# Designing a nanobody against YpeB

The target is a PepSY-domain portion of YpeB, a bacterial sporulation protein. The binding site lies mostly on β-strands, with contributions from nearby loops, and offers aromatic and aliphatic side chains, a few charges and exposed backbone.

Target: MIGGHVVWYLYNREVGNLTIDINKAKQIGKDFLKSRGYPNMKESYYLETHGVATINYAYTEDGITYYTDLIKVKVALDNGEVVGFEGNGYLMNHAERNLGQPKLTEAEARQKVLRGENIKSSGLALIPTDYGTEILCYEFVGKLSGKDFLVYINANTGVEEQVLMIINSEEGTLTM

Starting nanobody: EVQLVESGGGLVQAGGSLRLSCVASGISGRSLAQAWYRQPPGNERDWVATIIIFFTEYADSVKGRFTVSRDNAKNTLYLQMNSLEPEDTATYYCWDSYSDIWGQGTLVTVSS

Predicted complex (target, then binder):
Amino acid sequence: MIGGHVVWYLYNREVGNLTIDINKAKQIGKDFLKSRGYPNMKESYYLETHGVATINYAYTEDGITYYTDLIKVKVALDNGEVVGFEGNGYLMNHAERNLGQPKLTEAEARQKVLRGENIKSSGLALIPTDYGTEILCYEFVGKLSGKDFLVYINANTGVEEQVLMIINSEEGTLTM
Amino acid sequence: EVQLVESGGGLVQAGGSLRLSCVASGISGRSLAQAWYRQPPGNERDWVATIIIFFTEYADSVKGRFTVSRDNAKNTLYLQMNSLEPEDTATYYCWDSYSDIWGQGTLVTVSS
């Protein structure tokens, strides 16, 4: 424990018959985080393996999702027990940030998106770079030719930082 | 036409390291998710590691020993495997979420 906080927790056990769906697991993980002093967390992507959902939560503040500040919670799908917690991503990166206001509006950033007419939702996100820096972006979610896409447009420069395409977008699971 | 080609497998002694590569061709964009799977001799294919947007995820059996990464300029997915153990012996496959296809696999044999 660091500073009286649990930084990392894992309890391996056999998982019995599954009774918990992923939406319940997401809520269990969120309630667990709130009870441990992390109330401003939003679920993002999850993986389900051997009856355990590993759910990623990102910090949120003022309408911005911080993909730099992540906590993972493992929820056993047989009874909803929290069997894992990885808070080091959040604890290492979480800091008060002075991001300022975006130089571009959502509408201006939307115009930078190829096939922007297919956008279904948008929001502000702070994303990490491969160089250890952070970029404030507009995150656009849409559908093109039966595939979902994500586009990150730099909120200050209008540069297209990332474009991602997926086949199976709605729940974000990769367990097969 | 989309193709995934794995390479970098081989024979290595326990405790050793290997770096696997998966080169993608014919893909017109970056996939949201790419993954490594392995099939031990006589067993089913098991998930190993995933890279998805800003996240990496690992099977418990490889966490701390394996690292997944990608090089977008080369359209290449990597798996760095350290501290290899005999139970890591398997054919390793890459998978791409955009095309939902698999490569031909690359064999890793870890001897004691």
């Amino acid at each position: 424990m660091i500073g009286g906080h649990v930084v990392w927790y894992l309890y391996n056990r056999e998982v019995g018959n599954l009774t918990i769906d992923i939406n319940k697991a997401k809520q269990i993980g969120k309630d667990f985080l709130k009870s441990r002093g992390y109330p401003n967390m939003k679920e993002s992507y999850y993986l389900e393996t051997h009856g355990v959902a590993t759910i990623n939560y990102a910090y949120t503040e003022d309408g911005i999702t911080y993909y730099t500040d992540l906590i993972k919670v493992k929820v056993a799908l047989d009874n909803g027990e929290v069997v894992g917690f990885e808070g080091n991503g959040y604890l290492m990166n979480h800091a008060e940030r002075n991001l300022g206001q975006p130089k571009l509006t959502e509408a201006e950033a939307r115009q930078k998106v190829l096939r922007g007419e297919n956008i279904k939702s948008s929001g502000l996100a702070l994303i990490p770079t491969d160089y250890g820096t952070e970029i404030l972006c507009y995150e656009f979610v849409g559908k093109l030719s039966g595939k979902d896409f994500l586009v990150y447009i730099n909120a200050n420069t209008g540069v297209e930082e990332q474009v991602l395409m997926i086949i199976n977008s709605e729940e974000g699971t990769l367990t097969m | 036409e989309v193709q995934l080609v794995e390479s970098g497998g081989g024979l290595v002694q326990a405790g050793g390291s290997l770096r696997l590569s998966c080169v993608a061709s014919g893909i017109s964009g970056r996939s949201l998710a790419q993954a490594w799977y392995r099939q031990p001799p006589g067993n089913e294919r098991d998930w190993v590691a995933t890279i998805i947007i800003f996240f990496t995820e690992y099977a418990d059996s490889v966490k701390g020993r394996f690292t997944v990464s990608r090089d977008n300029a080369k359209n290449t997915l990597y798996l760095q495997m350290n501290s290899l153990e005999p139970e890591d012996t398997a054919t390793y496959y890459c998978w791409d979420s955009y095309s939902d296809i698999w490569g031909q696999g690359t064999l890793v044999t870890v001897s004691s």

All structures and outcomes here come from computation, not from measured affinities. Residues are numbered sequentially along each chain rather than by an antibody scheme. Each mutant is made from, and compared with, the best design so far, called the template. Mutations are always in the binder, and the contact partners named for a binder residue belong to the target.

## 1. Ser31→Phe, Ala33→Arg, Phe55→His

In CDR1, Ser31 grazes Leu164 and Met165, and Ala33 rests on Leu174. Phe55, in CDR2, lies against Ser44, Tyr45, Asn56, Tyr67 and Leu70. These mutations are predicted to render the binder less sticky toward the target. No reliable pose emerges. Putting a charge beside Leu174 or making the ring at 55 more polar could be costly, but the mutations cannot be separated.

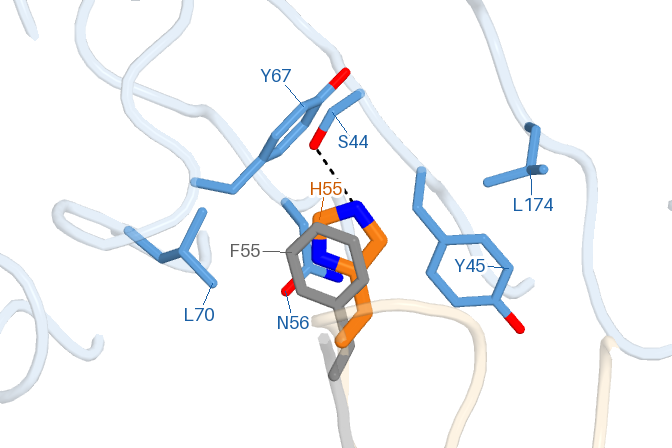
Phe55→His near Tyr45, Asn56, Tyr67 and Leu70, with the old side chain gray, the new one orange and target residues blue. The close-ups each come from a single predicted structure, whose polar contacts are dashed; the text follows the consensus of the predictions, so the two can differ.

## 2. Leu32→Tyr

Leu32, in CDR1, touches Leu164 and Ile166, and its backbone hydrogen-bonds to that of Met165. With tyrosine here, binding is expected to stay about level with the template. The ring meets Leu150 and Ile166, and the hydrogen bond survives. Elsewhere, binder Tyr37 gains Met176 while binder Ile53 loses Tyr45. The backbone bond may matter more than added bulk. The template stays.

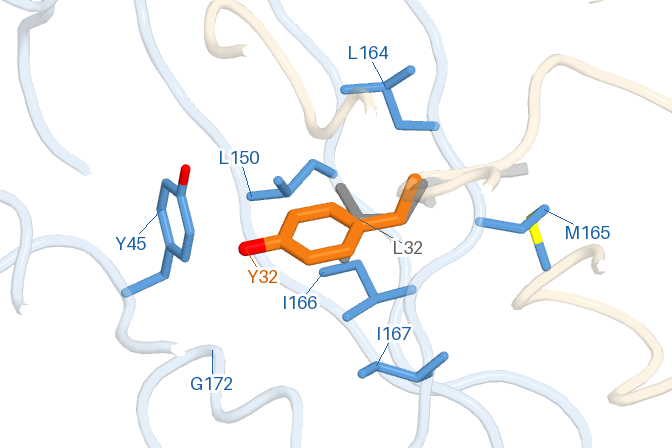
Leu32→Tyr beside Leu150, Leu164, Met165 and Ile166.

## 3. Ile53→Leu

Ile53, in CDR2, sits against Tyr45, Leu150 and Leu164. The predicted effect of Ile53→Leu on binding is strongly favorable. Leucine keeps Tyr45 and trades the two aliphatic partners for Tyr67 and Tyr152. Its branch point lies one carbon farther from the backbone, which probably lets it fit among the three rings. This mutant becomes the template.

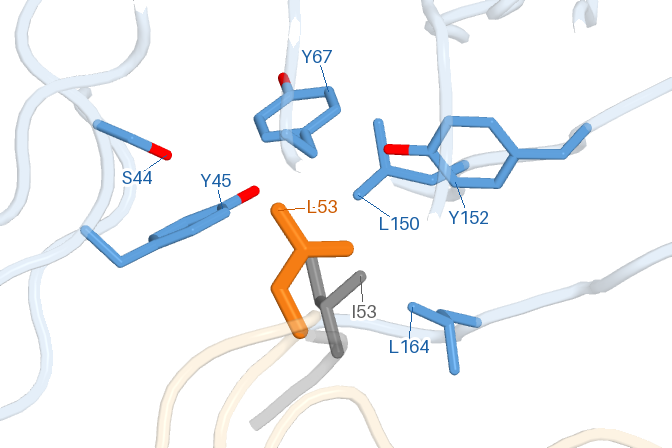
Ile53→Leu among Tyr45, Tyr67, Leu150, Tyr152 and Leu164.

## 4. Ser31→Gly, Phe54→Val

Ser31 only skims Leu164 and Met165, while Phe54, in CDR2, nestles among Tyr67, Ile127, Pro128, Tyr152 and Gln162. With both mutations, the modelled hold on the target loosens greatly. There is no dependable pose to inspect. Valine is probably too short to fill the ring's place, though a more flexible CDR1 could also contribute.

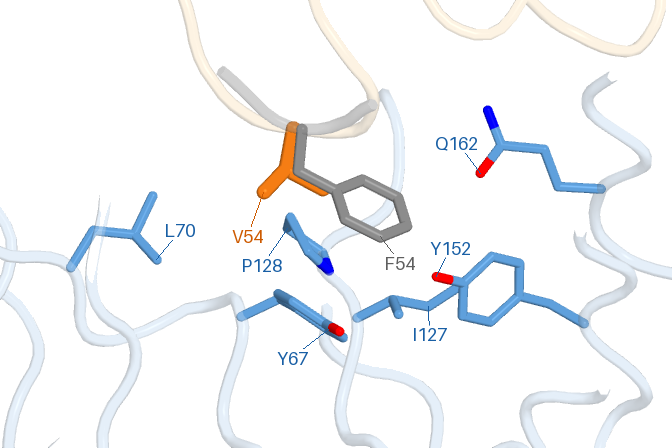
Phe54→Val near Tyr67, Ile127, Pro128 and Tyr152.

## 5. Gly29→His, Thr56→Gly, Ser99→Tyr

Gly29 in CDR1 brushes Val163, Thr56 in CDR2 hydrogen-bonds to Lys72 through its backbone, and Ser99 in CDR3 brushes Ile167. Relative to the template, this mutant is predicted to be a better binder. His29 now leans on Met165, Gly56 keeps the backbone bond, and Tyr99 finds no lasting partner. The added histidine contact is a plausible reason, but no mutation is tested alone. All three are carried forward.

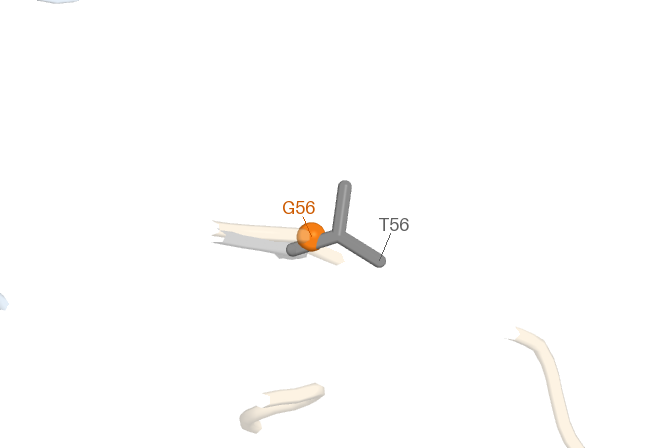
Thr56→Gly, with no target residue near enough to be drawn.

## 6. Leu32→Ala, Tyr98→Leu

Leu32 now touches Tyr45 and Ile166 while bonding to the Met165 backbone. Tyr98, in CDR3, lies against Lys147 and Met165. When these mutations are introduced, the predicted complex is tighter. Ala32 retains the hydrogen bond and Ile166, and Leu98 adds Ile167 to tyrosine's partners. An aliphatic side chain may suit this largely nonpolar patch, although either mutation could account for the gain. Both enter the template.

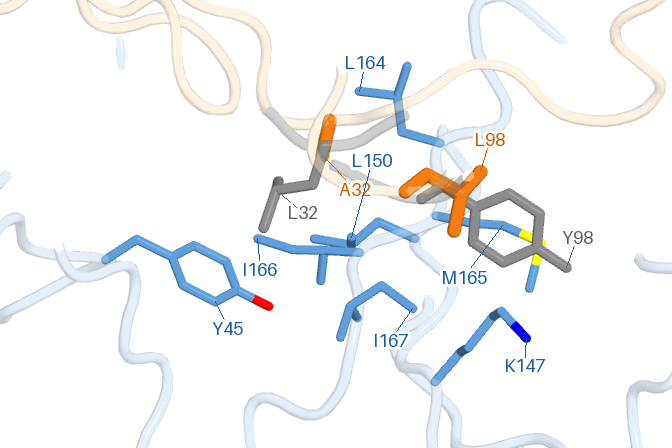
Leu32→Ala and Tyr98→Leu near Lys147, Met165, Ile166 and Ile167.

## 7. Gly56→Gln, Leu98→Phe

Gly56 makes its backbone bond to Lys72, and Leu98 contacts Lys147, Met165 and Ile167. The pair of mutations leaves the binder less sticky in the prediction. Both new residues keep the old partners, so their own contacts do not explain the decline. Binder Leu53, however, exchanges Tyr45 and Tyr67 for Leu150, suggesting that added bulk disturbs packing elsewhere. The template stays.

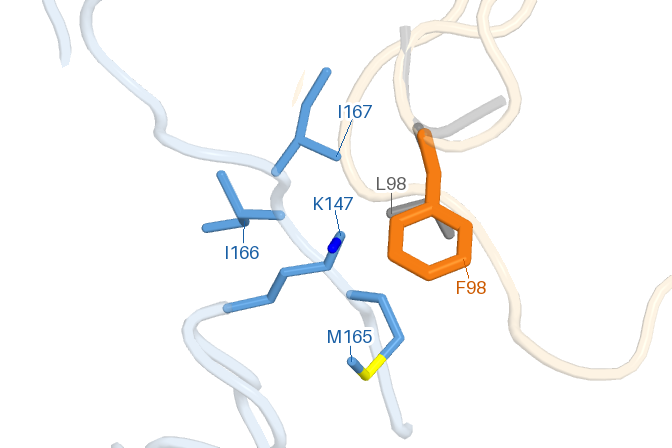
Leu98→Phe beside Lys147, Met165 and Ile167.

## 8. Thr50→Lys, Gly56→Trp, Glu57→Val

All three positions are in CDR2. Thr50 touches Leu47, and Gly56 bonds to Lys72. Glu57 contacts Leu47, hydrogen-bonds to Asn56 and forms a salt bridge with Lys72. Binding of this mutant is expected to fall far below the template's.

The pose shifts: Lys50 bonds to the Glu170 backbone, Trp56 merely grazes Lys72, and Val57 moves onto Tyr45. Binder Arg30 and Ala32 lose their backbone bonds to Met165, with Arg30 pairing with Val163 instead. Losing the salt bridge while adding two large side chains probably unseats the binder.

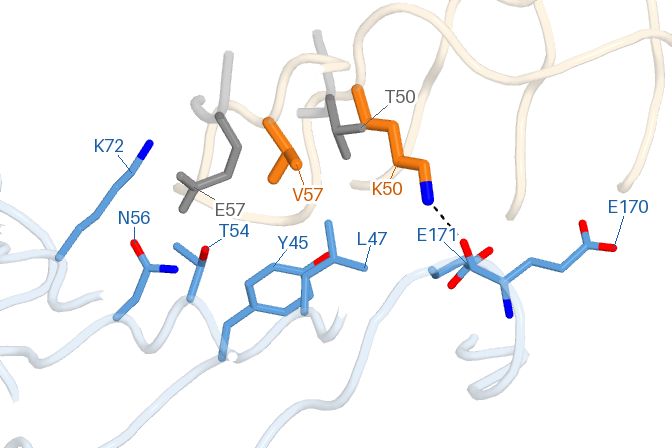
Glu57→Val and Thr50→Lys near Tyr45, Leu47, Asn56, Lys72 and Glu170.

## 9. Thr50→Asn, Phe54→Met, Leu98→Lys

Thr50 rests on Leu47, Phe54 on Tyr67, Ile127, Pro128 and Tyr152, and Leu98 on Lys147, Met165 and Ile167. The computed effect on binding is severely detrimental. The mutant has no trustworthy pose. Methionine lacks a flat ring, and lysine would bring a like charge toward target Lys147, so several causes are possible.

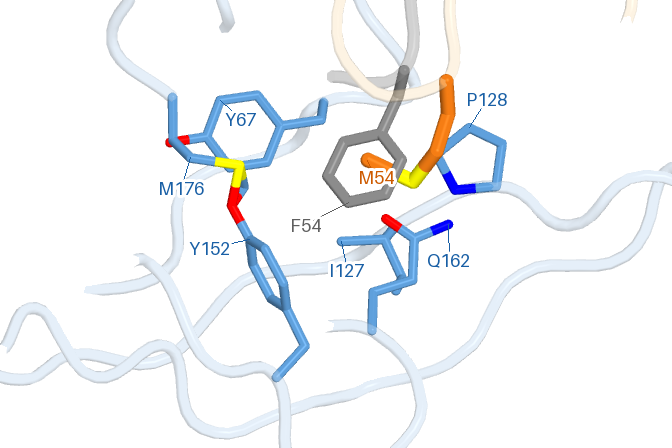
Phe54→Met near Tyr67, Ile127, Pro128 and Tyr152.

## 10. Ser31→Asn, Phe54→Leu

Ser31 lightly touches Leu164 and Met165, and Phe54 occupies the pocket of Tyr67, Ile127, Pro128 and Tyr152. With these mutations, the predicted hold slackens sharply. Again no convincing pose is found. Nonpolar character alone may be insufficient at 54, but the accompanying asparagine prevents a firm conclusion.

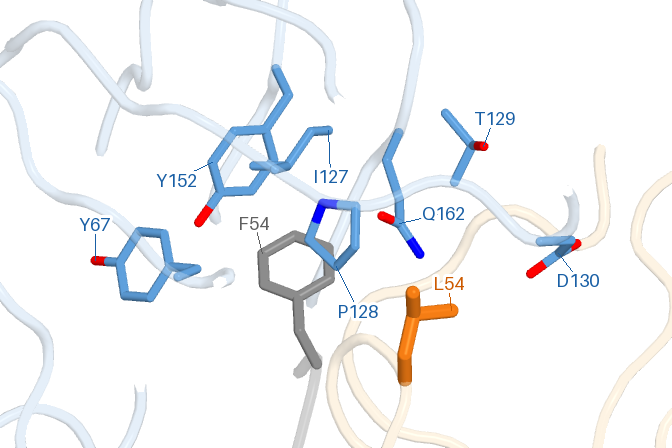
Phe54→Leu near Tyr67, Ile127, Pro128 and Tyr152.

## 11. Phe54→Tyr

This mutation adds just a hydroxyl to the ring lying against Tyr67, Ile127, Pro128 and Tyr152. Relative to the template, it makes a much poorer predicted binder. Tyrosine keeps the same partners, but binder Leu53 loses Tyr152, Trp47 loses Leu47, and Trp95 loses Leu174. The pocket probably accommodates the hydroxyl badly, straining other contacts. Together with the earlier mutants, this suggests a need for phenylalanine's particular shape and nonpolar tip.

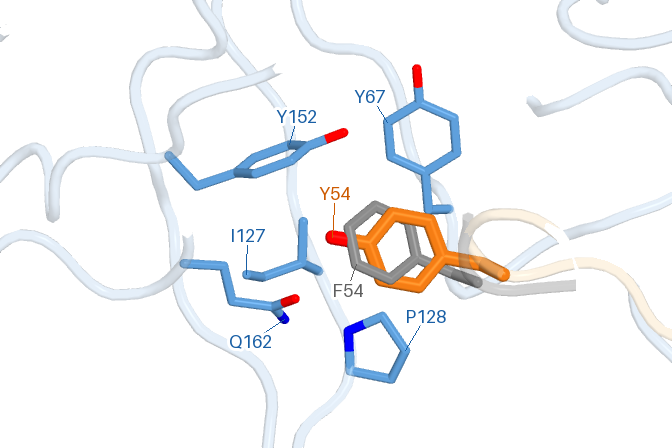
Phe54→Tyr among Tyr67, Ile127, Pro128 and Tyr152.

## 12. Arg30→Leu, Ile52→Val

Arg30, in CDR1, pairs backbone to backbone with Met165. Ile52, in CDR2, spans Tyr45, Leu47, Ile166 and Leu174. When both are replaced, the modelled complex is weaker. Leu30 preserves the hydrogen bond, but Val52 reaches only Leu47, and neighboring binder Leu53 loses Tyr67. The shorter side chain at 52 is the likelier cause, though it is not isolated. Neither mutation is kept.

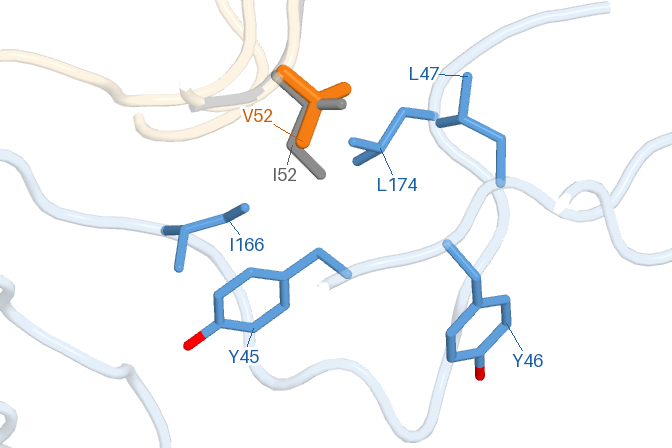
Ile52→Val near Tyr45, Leu47, Ile166 and Leu174.

## 13. Arg30→Gly, Phe54→Tyr, Glu57→Arg

Arg30 bonds to the Met165 backbone, Phe54 fills its tyrosine-lined pocket, and Glu57 engages Leu47, Asn56 and Lys72. These mutations are predicted to make the binder far less sticky. No pose can be assigned with confidence. Tyr54 is already costly alone, and arginine would presumably turn attraction to target Lys72 into repulsion.

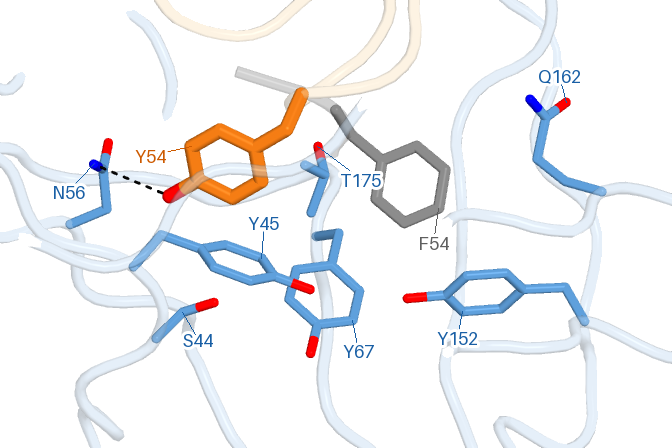
Phe54→Tyr near Tyr45, Tyr67, Tyr152 and Gln162.

## 14. Ser31→Leu

Ser31 makes only glancing contact with Leu164 and Met165. With leucine here, binding is expected to decrease steeply from the template's level. Leu31 barely reaches Val163 and Leu164, while binder His29 loses its packing on Met165 and Arg30 its bond to that residue. Serine probably helps shape CDR1, which would also fit the poor showing of the mutants carrying phenylalanine, glycine or asparagine here. A residue can matter while hardly touching the target.

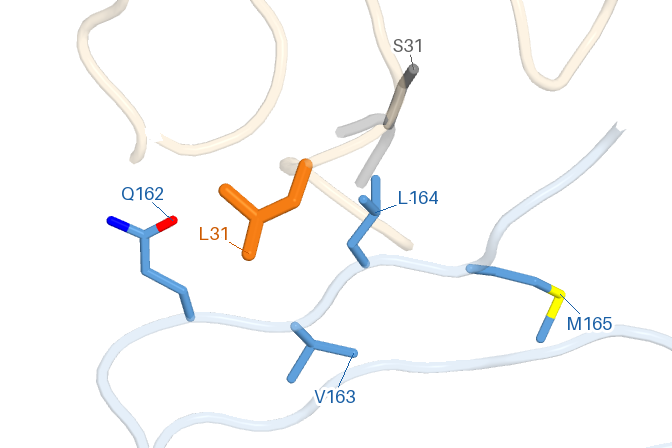
Ser31→Leu beside Val163, Leu164 and Met165.

## 15. His29→Met, Ala33→Phe, Thr50→Met

His29 lies on Met165, Ala33 on Leu174 and Thr50 on Leu47. The predicted effect of the three mutations is highly unfavorable. Met29 has no stable partner, Phe33 still touches Leu174, and Met50 meets Glu171 instead of Leu47. Binder Phe55 also loses Ser44 and Asn56. Larger residues at 33 and 50 may crowd the interface, though the lost histidine contact could matter too.

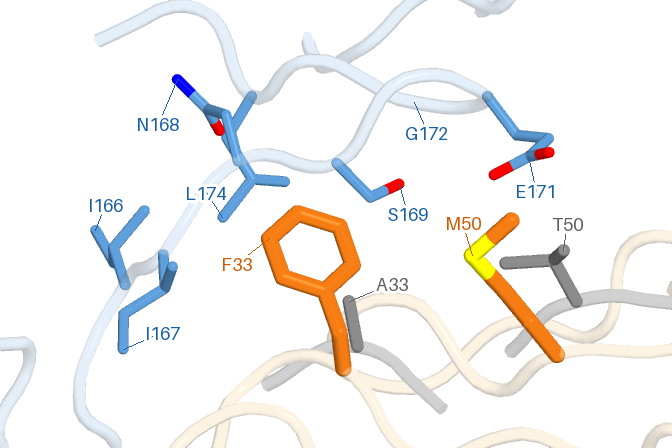
Ala33→Phe and Thr50→Met near Ile166, Glu171 and Leu174.

## 16. Ala32→Gly

Ala32 touches Ile166 and hydrogen-bonds to the Met165 backbone. With glycine, the computed hold on the target loosens drastically. The pose moves, Gly32 only skims Leu164, and both CDR1 backbone bonds to Met165 disappear. Leucine, tyrosine and alanine all support the bond at 32, so a side chain as small as a methyl seems enough to steady the loop and meet Ile166.

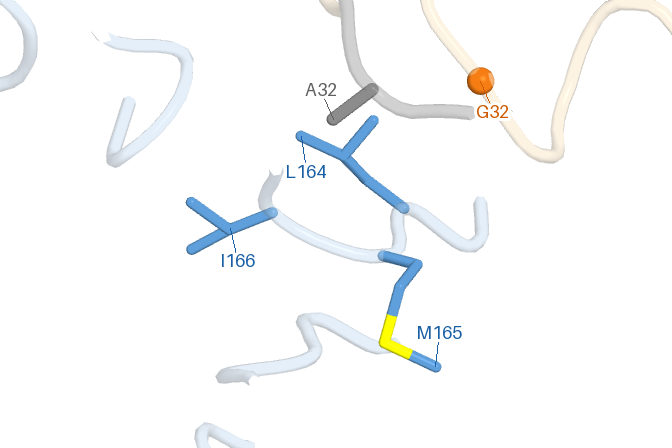
Ala32→Gly beside Leu164, Met165 and Ile166.

## 17. Ile52→Val, Phe54→Thr, Phe55→Leu

Ile52 bridges Tyr45, Leu47, Ile166 and Leu174. Phe54 sits in its pocket, and Phe55 contacts Ser44, Asn56, Tyr67 and Leu70. Relative to the template, this mutant is predicted to be a far poorer binder. It yields no credible pose. Shrinking three nonpolar CDR2 side chains at once probably removes too much packing.

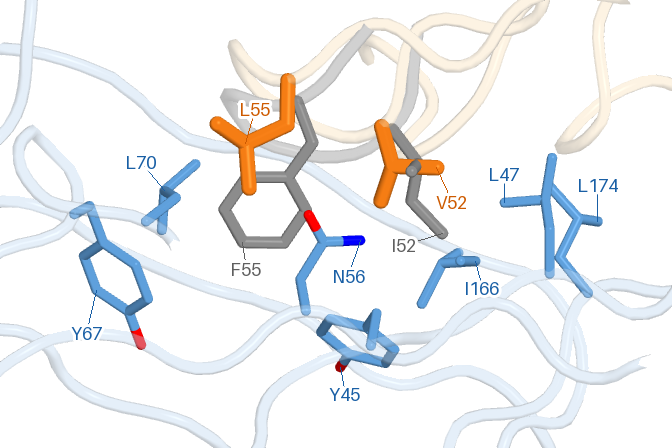
Ile52→Val and Phe55→Leu, overlaid on the template's pose, near Tyr45, Leu47, Tyr67, Leu70 and Leu174.

## What the target wants

The best design is mutant 6, which carries Gly29→His, Leu32→Ala, Ile53→Leu, Thr56→Gly, Tyr98→Leu and Ser99→Tyr. Its interface is modelled with confidence, and it is predicted to bind far better than the starting nanobody.

Final nanobody: EVQLVESGGGLVQAGGSLRLSCVASGISHRSAAQAWYRQPPGNERDWVATIILFFGEYADSVKGRFTVSRDNAKNTLYLQMNSLEPEDTATYYCWDSLYDIWGQGTLVTVSS

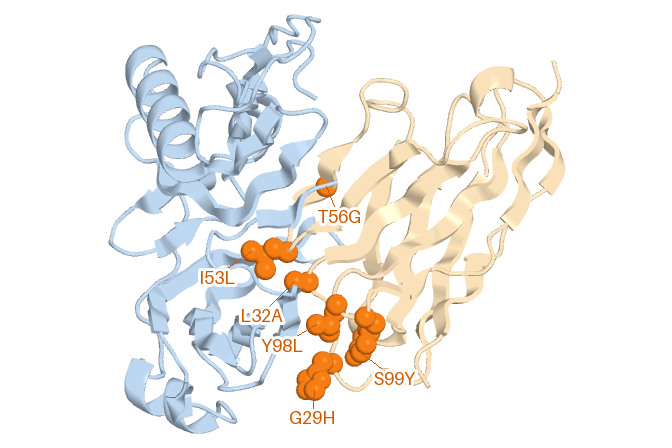
The whole final complex, with the target pale blue, the binder pale orange and side chains that differ from the start as orange spheres.

The predictions favor a closely fitted nonpolar core in CDR2. The clearest preferences are leucine at binder position 53, among target Tyr45, Tyr67 and Tyr152, and phenylalanine at 54, where even a hydroxyl is costly. Combined mutants also support keeping binder Ile52 and Phe55 for packing, and Glu57 for its salt bridge to target Lys72.

In CDR1, the models favor preserving the backbone bonds from binder positions 30 and 32 to target Met165, with serine at 31 and at least a methyl at 32. Binder His29 and Leu98 add packing around Met165, although their individual benefits are unproven.

The mutations to avoid, on these predictions, are glycine at 32, leucine at 31 and any tested replacement of Phe54. More tentatively, the predictions also discourage bulk at binder positions 33, 50 and 56, and positive charge facing target Lys72 or Lys147.